# Nanobody recognition of a Pam3 gp18 domain protein

The target was a cyanophage baseplate Pam3 plug gp18 domain-containing protein from Asaia, or possibly one domain of it. The binder was a 121-residue nanobody, numbered sequentially along its chain.

Target sequence: MTGIIPLTATPYQTLNIVLDGQNIRLDVQQRRTGVYLNVWLNDVQVVAGALALTDTYIVRAAYLGLPGDFAFIDLQGSDDPDYSGFGTRWFLFYSGA

Starting nanobody: QVQLQESGGGLVQAGGSLRLSCAASGRTFSDMNFGWYRQAPGKERELVATIFSNGIPNYADSVRGRFTIARDNAKNTVYLQMNSLNPEDTAVYYCNAHRLYPASLKLEAYWGQGTQVTVSS

This is the structural model for those sequences.
Amino acid sequence: MTGIIPLTATPYQTLNIVLDGQNIRLDVQQRRTGVYLNVWLNDVQVVAGALALTDTYIVRAAYLGLPGDFAFIDLQGSDDPDYSGFGTRWFLFYSGA
Amino acid sequence: QVQLQESGGGLVQAGGSLRLSCAASGRTFSDMNFGWYRQAPGKERELVATIFSNGIPNYADSVRGRFTIARDNAKNTVYLQMNSLNPEDTAVYYCNAHRLYPASLKLEAYWGQGTQVTVSS
Repeated sequence: MTGIIPLTATPYQTLNIVLDGQNIRLDVQQRRTGVYLNVWLNDVQVVAGALALTDTYIVRAAYLGLPGDFAFIDLQGSDDPDYSGFGTRWFLFYSGA
Repeated sequence: QVQLQESGGGLVQAGGSLRLSCAASGRTFSDMNFGWYRQAPGKERELVATIFSNGIPNYADSVRGRFTIARDNAKNTVYLQMNSLNPEDTAVYYCNAHRLYPASLKLEAYWGQGTQVTVSS
């Protein structure tokens, strides 16, 4: 499946979602150098501190057992995401295998 | 090649409910995702809710617990049930259909013309 994961325009947030039948906890964190993701699959952390860059998948590691991957899409250009634009300019997508 | 038409907007008092509908036509449906966005006067458009092609919904925090998105594949229609409305929900609501192509990260997106929702205090 593919679709938007709604985010709030805040520097830190944690989401608990079901993606492709798996329990995913997603931590989205604005740091000085960019937006970073932490991902837990069924309560086991499988991604720590993956940097979100424009127009590319964030995890890029199918061997970690994740059912898919995440990407930010910039609707107004091709810039890396910033928390102030969540929900308006930068949209987090999930794309399953 | 996909056309979307919203309906169900209107004027409602705070605490009330409305159900928006989005009828999809053209070459659509089962492999696309849908969403509802809203834009209040003087503000940027924001995401309200999405529903994956497999029927799993996601909500913005500001509407979680009050709004419900659903899809009816037989009628090619997506619904947004809005309960416990408050004046901050006043906006033009837009339906969106989209498909992300995973290999290229290209977004195919279609938009409706919008329906006005006004919540009076």

The site on the target combined the N-terminal stretch from M1 to T8, a loop from D55 to Y57, and strands bearing hydrophobic residues such as L19, I73, F91 and F93. All structures and binding outcomes here were computed by a predictive model, and none was measured in an assay.

Each step edited the template, meaning the best design up to that point, and was judged against it.

## Step 1: L105G

L105G yielded a looser predicted binder. In the template, this CDR3 leucine lay against target D55, T56, Y57 and A71. Glycine offered no side chain to cover that patch and probably loosened the loop. The variant could not be placed reliably on the target.

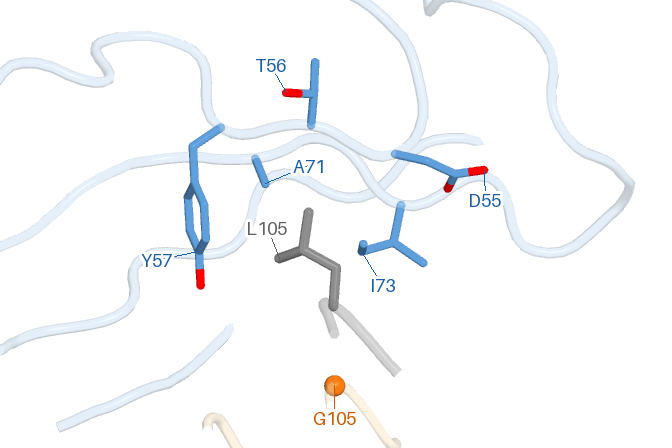
L105G overlaid on the template's pose near target D55, T56, Y57 and A71, with the old side chain gray, the new one orange and target residues blue. Only one of the repeated predictions is pictured each time, with dashes for its possible hydrogen bonds; some don't hold up in repeat predictions, and the text doesn't count them.

## Step 2: L105K

Following L105K, the complex showed impaired predicted binding, and its pose was uncertain. Lysine might have paired with target D55, but any such attraction apparently failed to repay the loss of leucine's compact, nonpolar surface.

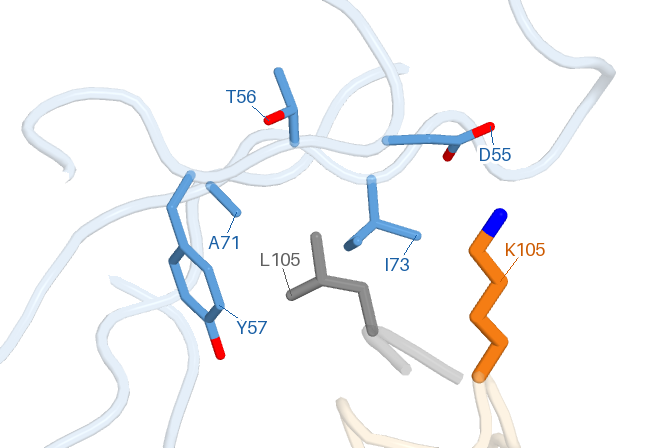
L105K overlaid on the template's pose near target D55, T56 and Y57.

## Step 3: F52H

The consequence of F52H was weakened predicted binding, with no dependable pose. The CDR2 phenylalanine had covered target M1, T2, G3 and L19. Histidine kept a ring, but a smaller, polar one, probably less suited to that largely nonpolar surface.

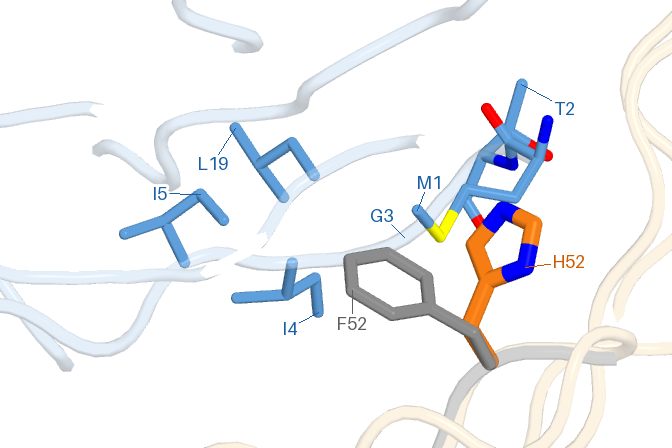
F52H overlaid on the template's pose near target M1 to I5 and L19.

## Step 4: L105M

L105M amounted to a downgrade in predicted binding and left the pose unresolved. Methionine is hydrophobic but unbranched and flexible. Together with glycine and lysine, it suggested that the patch around target Y57 favored leucine's particular shape.

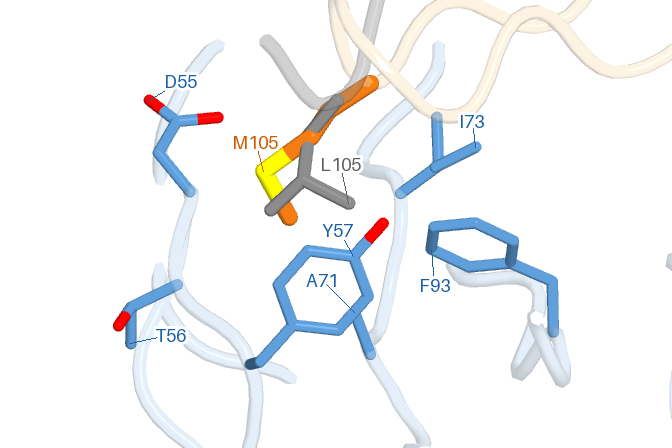
L105M beside target D55, T56, Y57 and A71.

## Step 5: N58V, P102H and L107D

The variant with N58V, P102H and L107D was predicted to bind worse, and no clear pose emerged. In the template, N58 touched target P6, the backbone of P102 hydrogen-bonded to target Y57, and L107 rested on target F93. Aspartate beside an aromatic face was a plausible liability, but the edits could not be separated.

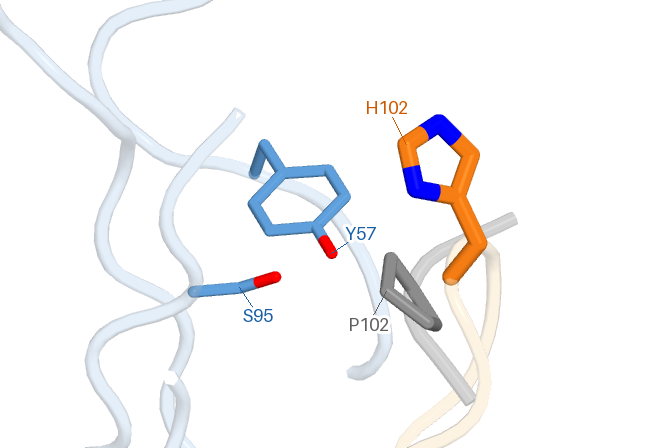
P102H overlaid on the template's pose near target Y57 and S95.

## Step 6: F52Q

F52Q gave a binder with a looser expected hold and no settled pose. Like histidine, glutamine brought polar atoms to the surface around target M1 and L19, where burying them was probably costly.

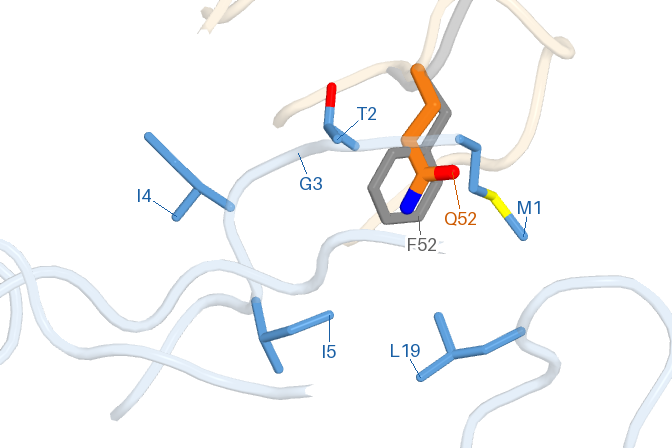
F52Q overlaid on the template's pose near target M1 to I5 and L19.

## Step 7: I56S, P57T and S104T

After I56S, P57T and S104T, modelled binding was impaired and the pose doubtful. Of the replaced binder residues, only I56 had a steady partner, target M1. Serine would cover that methionine poorly, although losing the proline could also have unsettled CDR2.

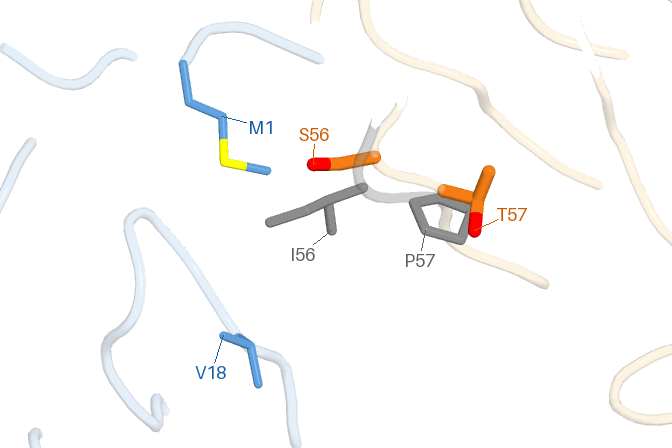
I56S and P57T beside target M1 and V18.

## Step 8: N54Q

N54Q resulted in weakened predicted binding, without a trustworthy pose. N54 of CDR2 had leaned on target M1, and glutamine merely extended the same amide by one carbon. The contacts did not explain the loss.

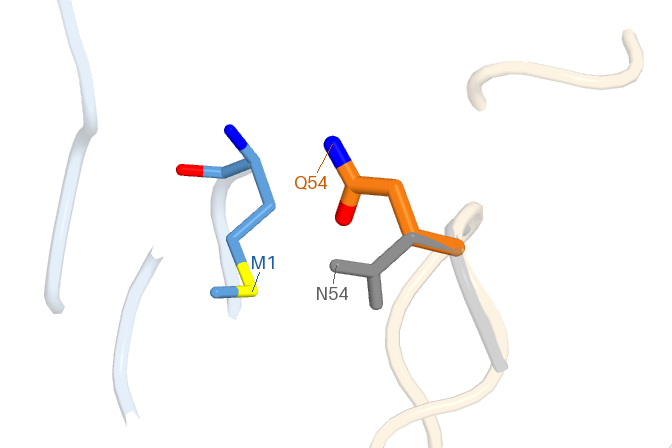
N54Q overlaid on the template's pose near target M1.

## Step 9: N33S

N33S was a large upgrade to predicted binding and became the template. At this CDR1 position, serine kept asparagine's hydrogen bond to the backbone of target T2. Elsewhere, framework E44 gained a hydrogen bond to target Q76, and F52 reached target Y94. The shorter side chain may have let the whole nanobody seat more snugly.

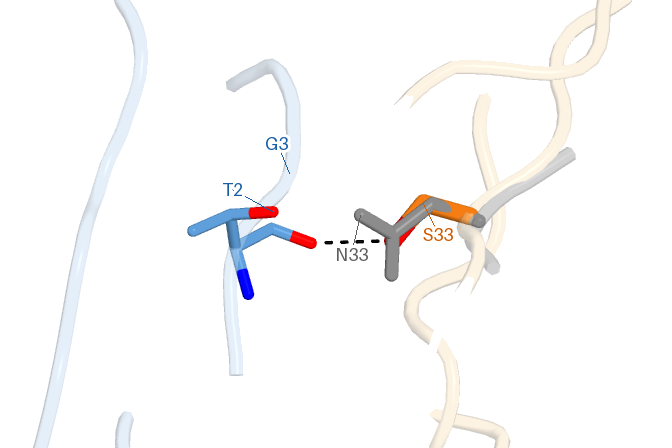
N33S beside target T2 and G3.

## Step 10: F52L

The F52L variant was expected to bind far worse, and its placement was unreliable. Phenylalanine by then spanned target M1, T2, G3, L19 and Y94. Leucine was nonpolar too, but its shorter, branched shape probably fitted poorly along that stretch.

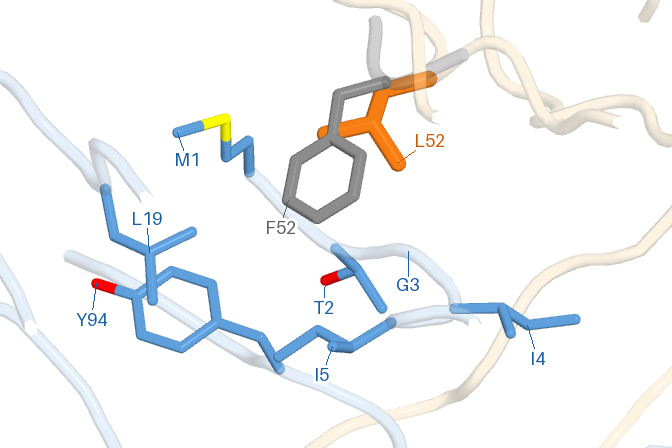
F52L beside target M1 to I5, L19 and Y94.

## Step 11: N58L

N58L produced a tighter predicted binder and was carried forward. Asparagine at this CDR2 position had touched only target P6, whereas leucine met both I5 and P6. Binder T50 lost its hydrogen bond to the backbone of target I4 but gained contact with P6, and F52 reached I4. The added nonpolar packing may have outweighed the lost bond.

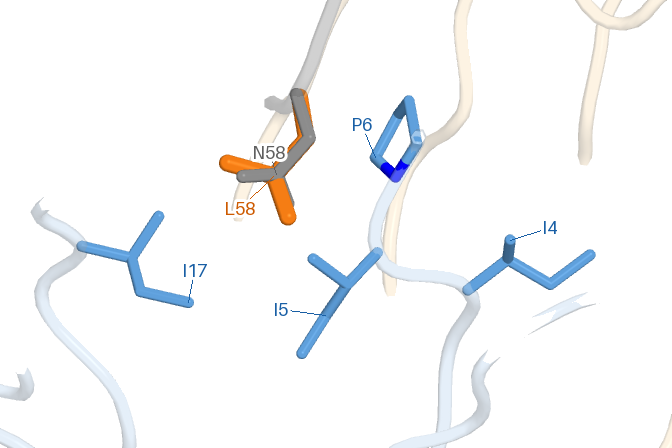
N58L beside target I4, I5, P6 and I17.

## Step 12: N54E, I56V and L58G

With N54E, I56V and L58G, the complex showed improved predicted binding, and all three entered the template. E54 stayed against target M1. V56 nestled against target M1 and I17, where I56 had by then only grazed V18. G58 gave up leucine's packing and just brushed target P6.

Binder T50 left P6 and recovered its hydrogen bond to the backbone of target I4, while framework L47 gained contact with target G87. CDR2 seemed to have resettled, though no single edit could be credited.

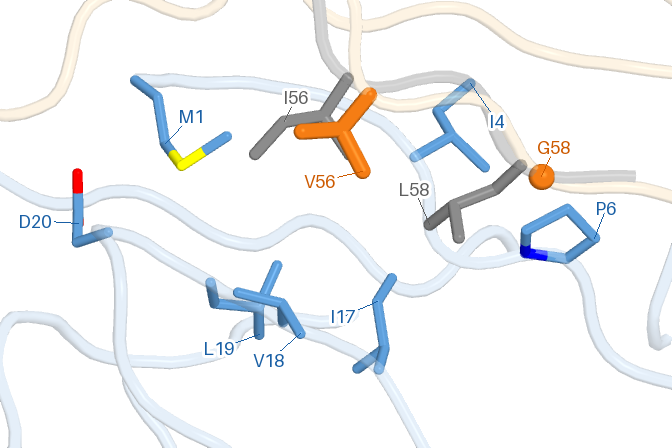
L58G and I56V beside target M1, I4, P6 and I17.

## Step 13: L107K

The effect of L107K was greatly weakened predicted binding. The CDR3 leucine had rested on target F93, whereas lysine formed a salt bridge with target D55 and lay against I73. Binder S33 and L100 lost their contacts with target T2, while S53 gained hydrogen bonds to its backbone. The new polar bonds apparently could not replace nonpolar cover on F93.

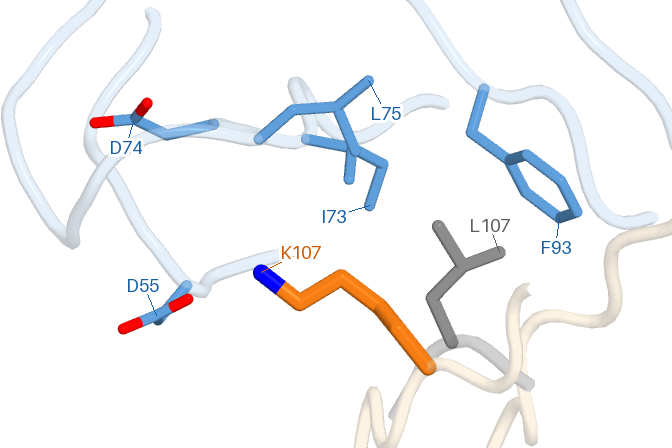
L107K beside target D55, I73 and F93.

## Step 14: S53A, V56S and G58N

Together, S53A, V56S and G58N were a steep downgrade in computed binding. A53 lost serine's faint contact with target M1 and T2, and S56 only skimmed M1, where valine had engaged M1 and I17. N58 packed against target P6, but F52 lost target I4. As in step 7, serine at binder position 56 was a suspect, though never tested alone.

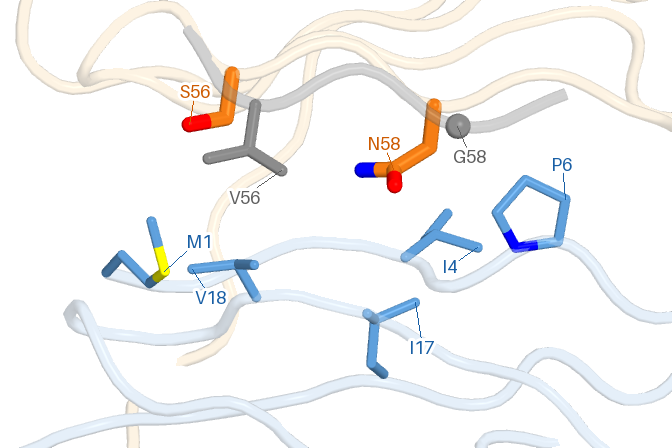
V56S and G58N beside target M1, I4, P6 and I17.

## Step 15: T50N

The T50N variant was predicted to bind about as well as the template and was not adopted. Asparagine, another small polar residue, reproduced threonine's packing on target I4 and its hydrogen bond to that backbone. Binder F52 gained target I5, and S53 bonded to the backbone of target T2 as S33 and L100 let go of it.

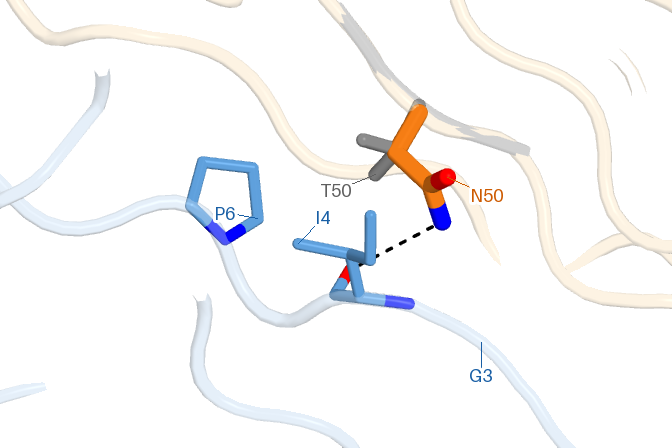
T50N beside target G3, I4 and P6.

## Step 16: Y59L

Y59L yielded a binder equivalent to the template in predicted binding, and the tyrosine was kept. Both residues only brushed target P6, so this CDR2 position probably contributed little.

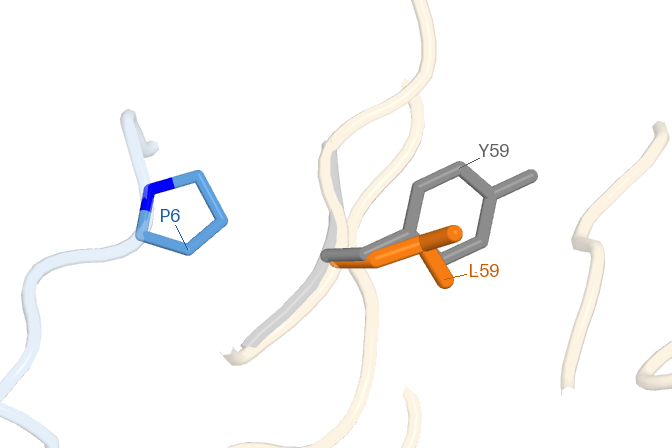
Y59L beside target P6.

## Step 17: F52M

Following F52M, modelled binding was essentially unchanged, and phenylalanine remained. Methionine held target M1, T2 and G3 but gave up I4, L19 and Y94. Its long, pliable, nonpolar chain may have followed the N-terminal strand better than histidine, glutamine or leucine, although those were tried in earlier templates.

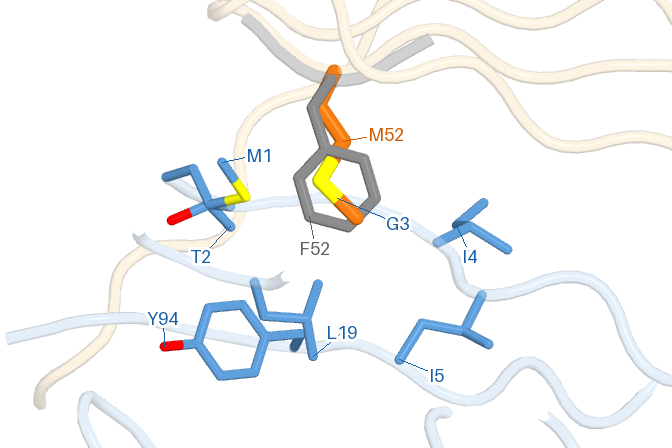
F52M beside target M1 to I5, L19 and Y94.

## Step 18: S33R, S53A and P102K

The consequence of S33R, S53A and P102K was sharply weakened predicted binding, with no credible pose. Arginine probably crowded target T2, where serine had outperformed even asparagine. The edits at S53, also near T2, and at P102, beside target Y57, may have contributed.

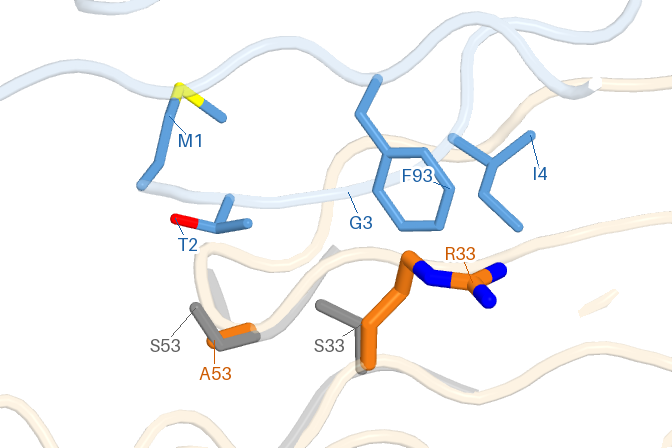
S33R and S53A overlaid on the template's pose near target M1 to I4 and F93.

## Step 19: P102F

P102F was neutral for predicted binding and was not retained. The binder backbone still hydrogen-bonded to target Y57, and the ring added packing against target Y57, G68, D69, S95, G96 and A97. Losses elsewhere may have offset this: V56 left target M1 and L100 left target T2. The hydrogen bonding to T2 passed from S33, now only packing there, to S53.

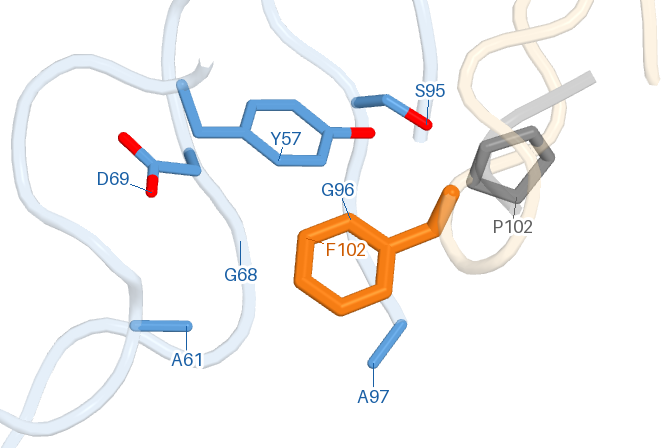
P102F beside target Y57, G68, D69 and S95 to A97.

## What the target wanted from a binder

The best design was the template from step 12, which differed from the start by N33S, N54E, I56V and N58G. Its predicted binding was far stronger, and its interface was modelled with confidence.

Final nanobody: QVQLQESGGGLVQAGGSLRLSCAASGRTFSDMSFGWYRQAPGKERELVATIFSEGVPGYADSVRGRFTIARDNAKNTVYLQMNSLNPEDTAVYYCNAHRLYPASLKLEAYWGQGTQVTVSS

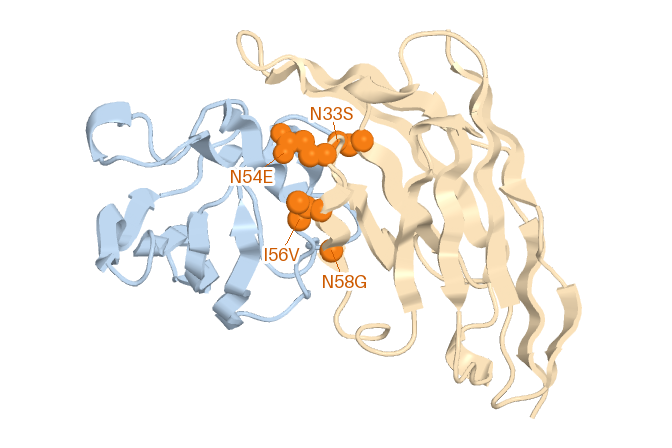
The final complex, with the target pale blue, the binder pale orange and side chains differing from the start as orange spheres.

Along the target's N-terminal strand, the predictions favored small polar side chains bonded to the backbone: serine at binder position 33 for T2, and threonine or asparagine at 50 for I4. They favored phenylalanine or methionine at 52, and the combination of E54, V56 and G58, with valine covering target M1 and I17.

In CDR3, they favored leucine at 105 against the target's D55–Y57 loop and leucine at 107 against target F93. Position 102 bonded through its backbone and accepted proline or phenylalanine. Other binder contacts were never edited: H98 and L100 on target F93, Y37 and L47 on target F91, and hydrogen bonds from E44 and D61 to target Q76 and T8.

The predictions disfavored histidine, glutamine or leucine at binder position 52, glutamine at 54, glycine, lysine or methionine at 105, and lysine at 107. Arginine at 33, alanine at 53, serine at 56 and aspartate at 107 were suspect, but appeared only alongside other edits. Overall, the predictions favored well-fitted nonpolar packing and small backbone-binding side chains, while a new salt bridge or a wider contact area did not by itself bring a gain.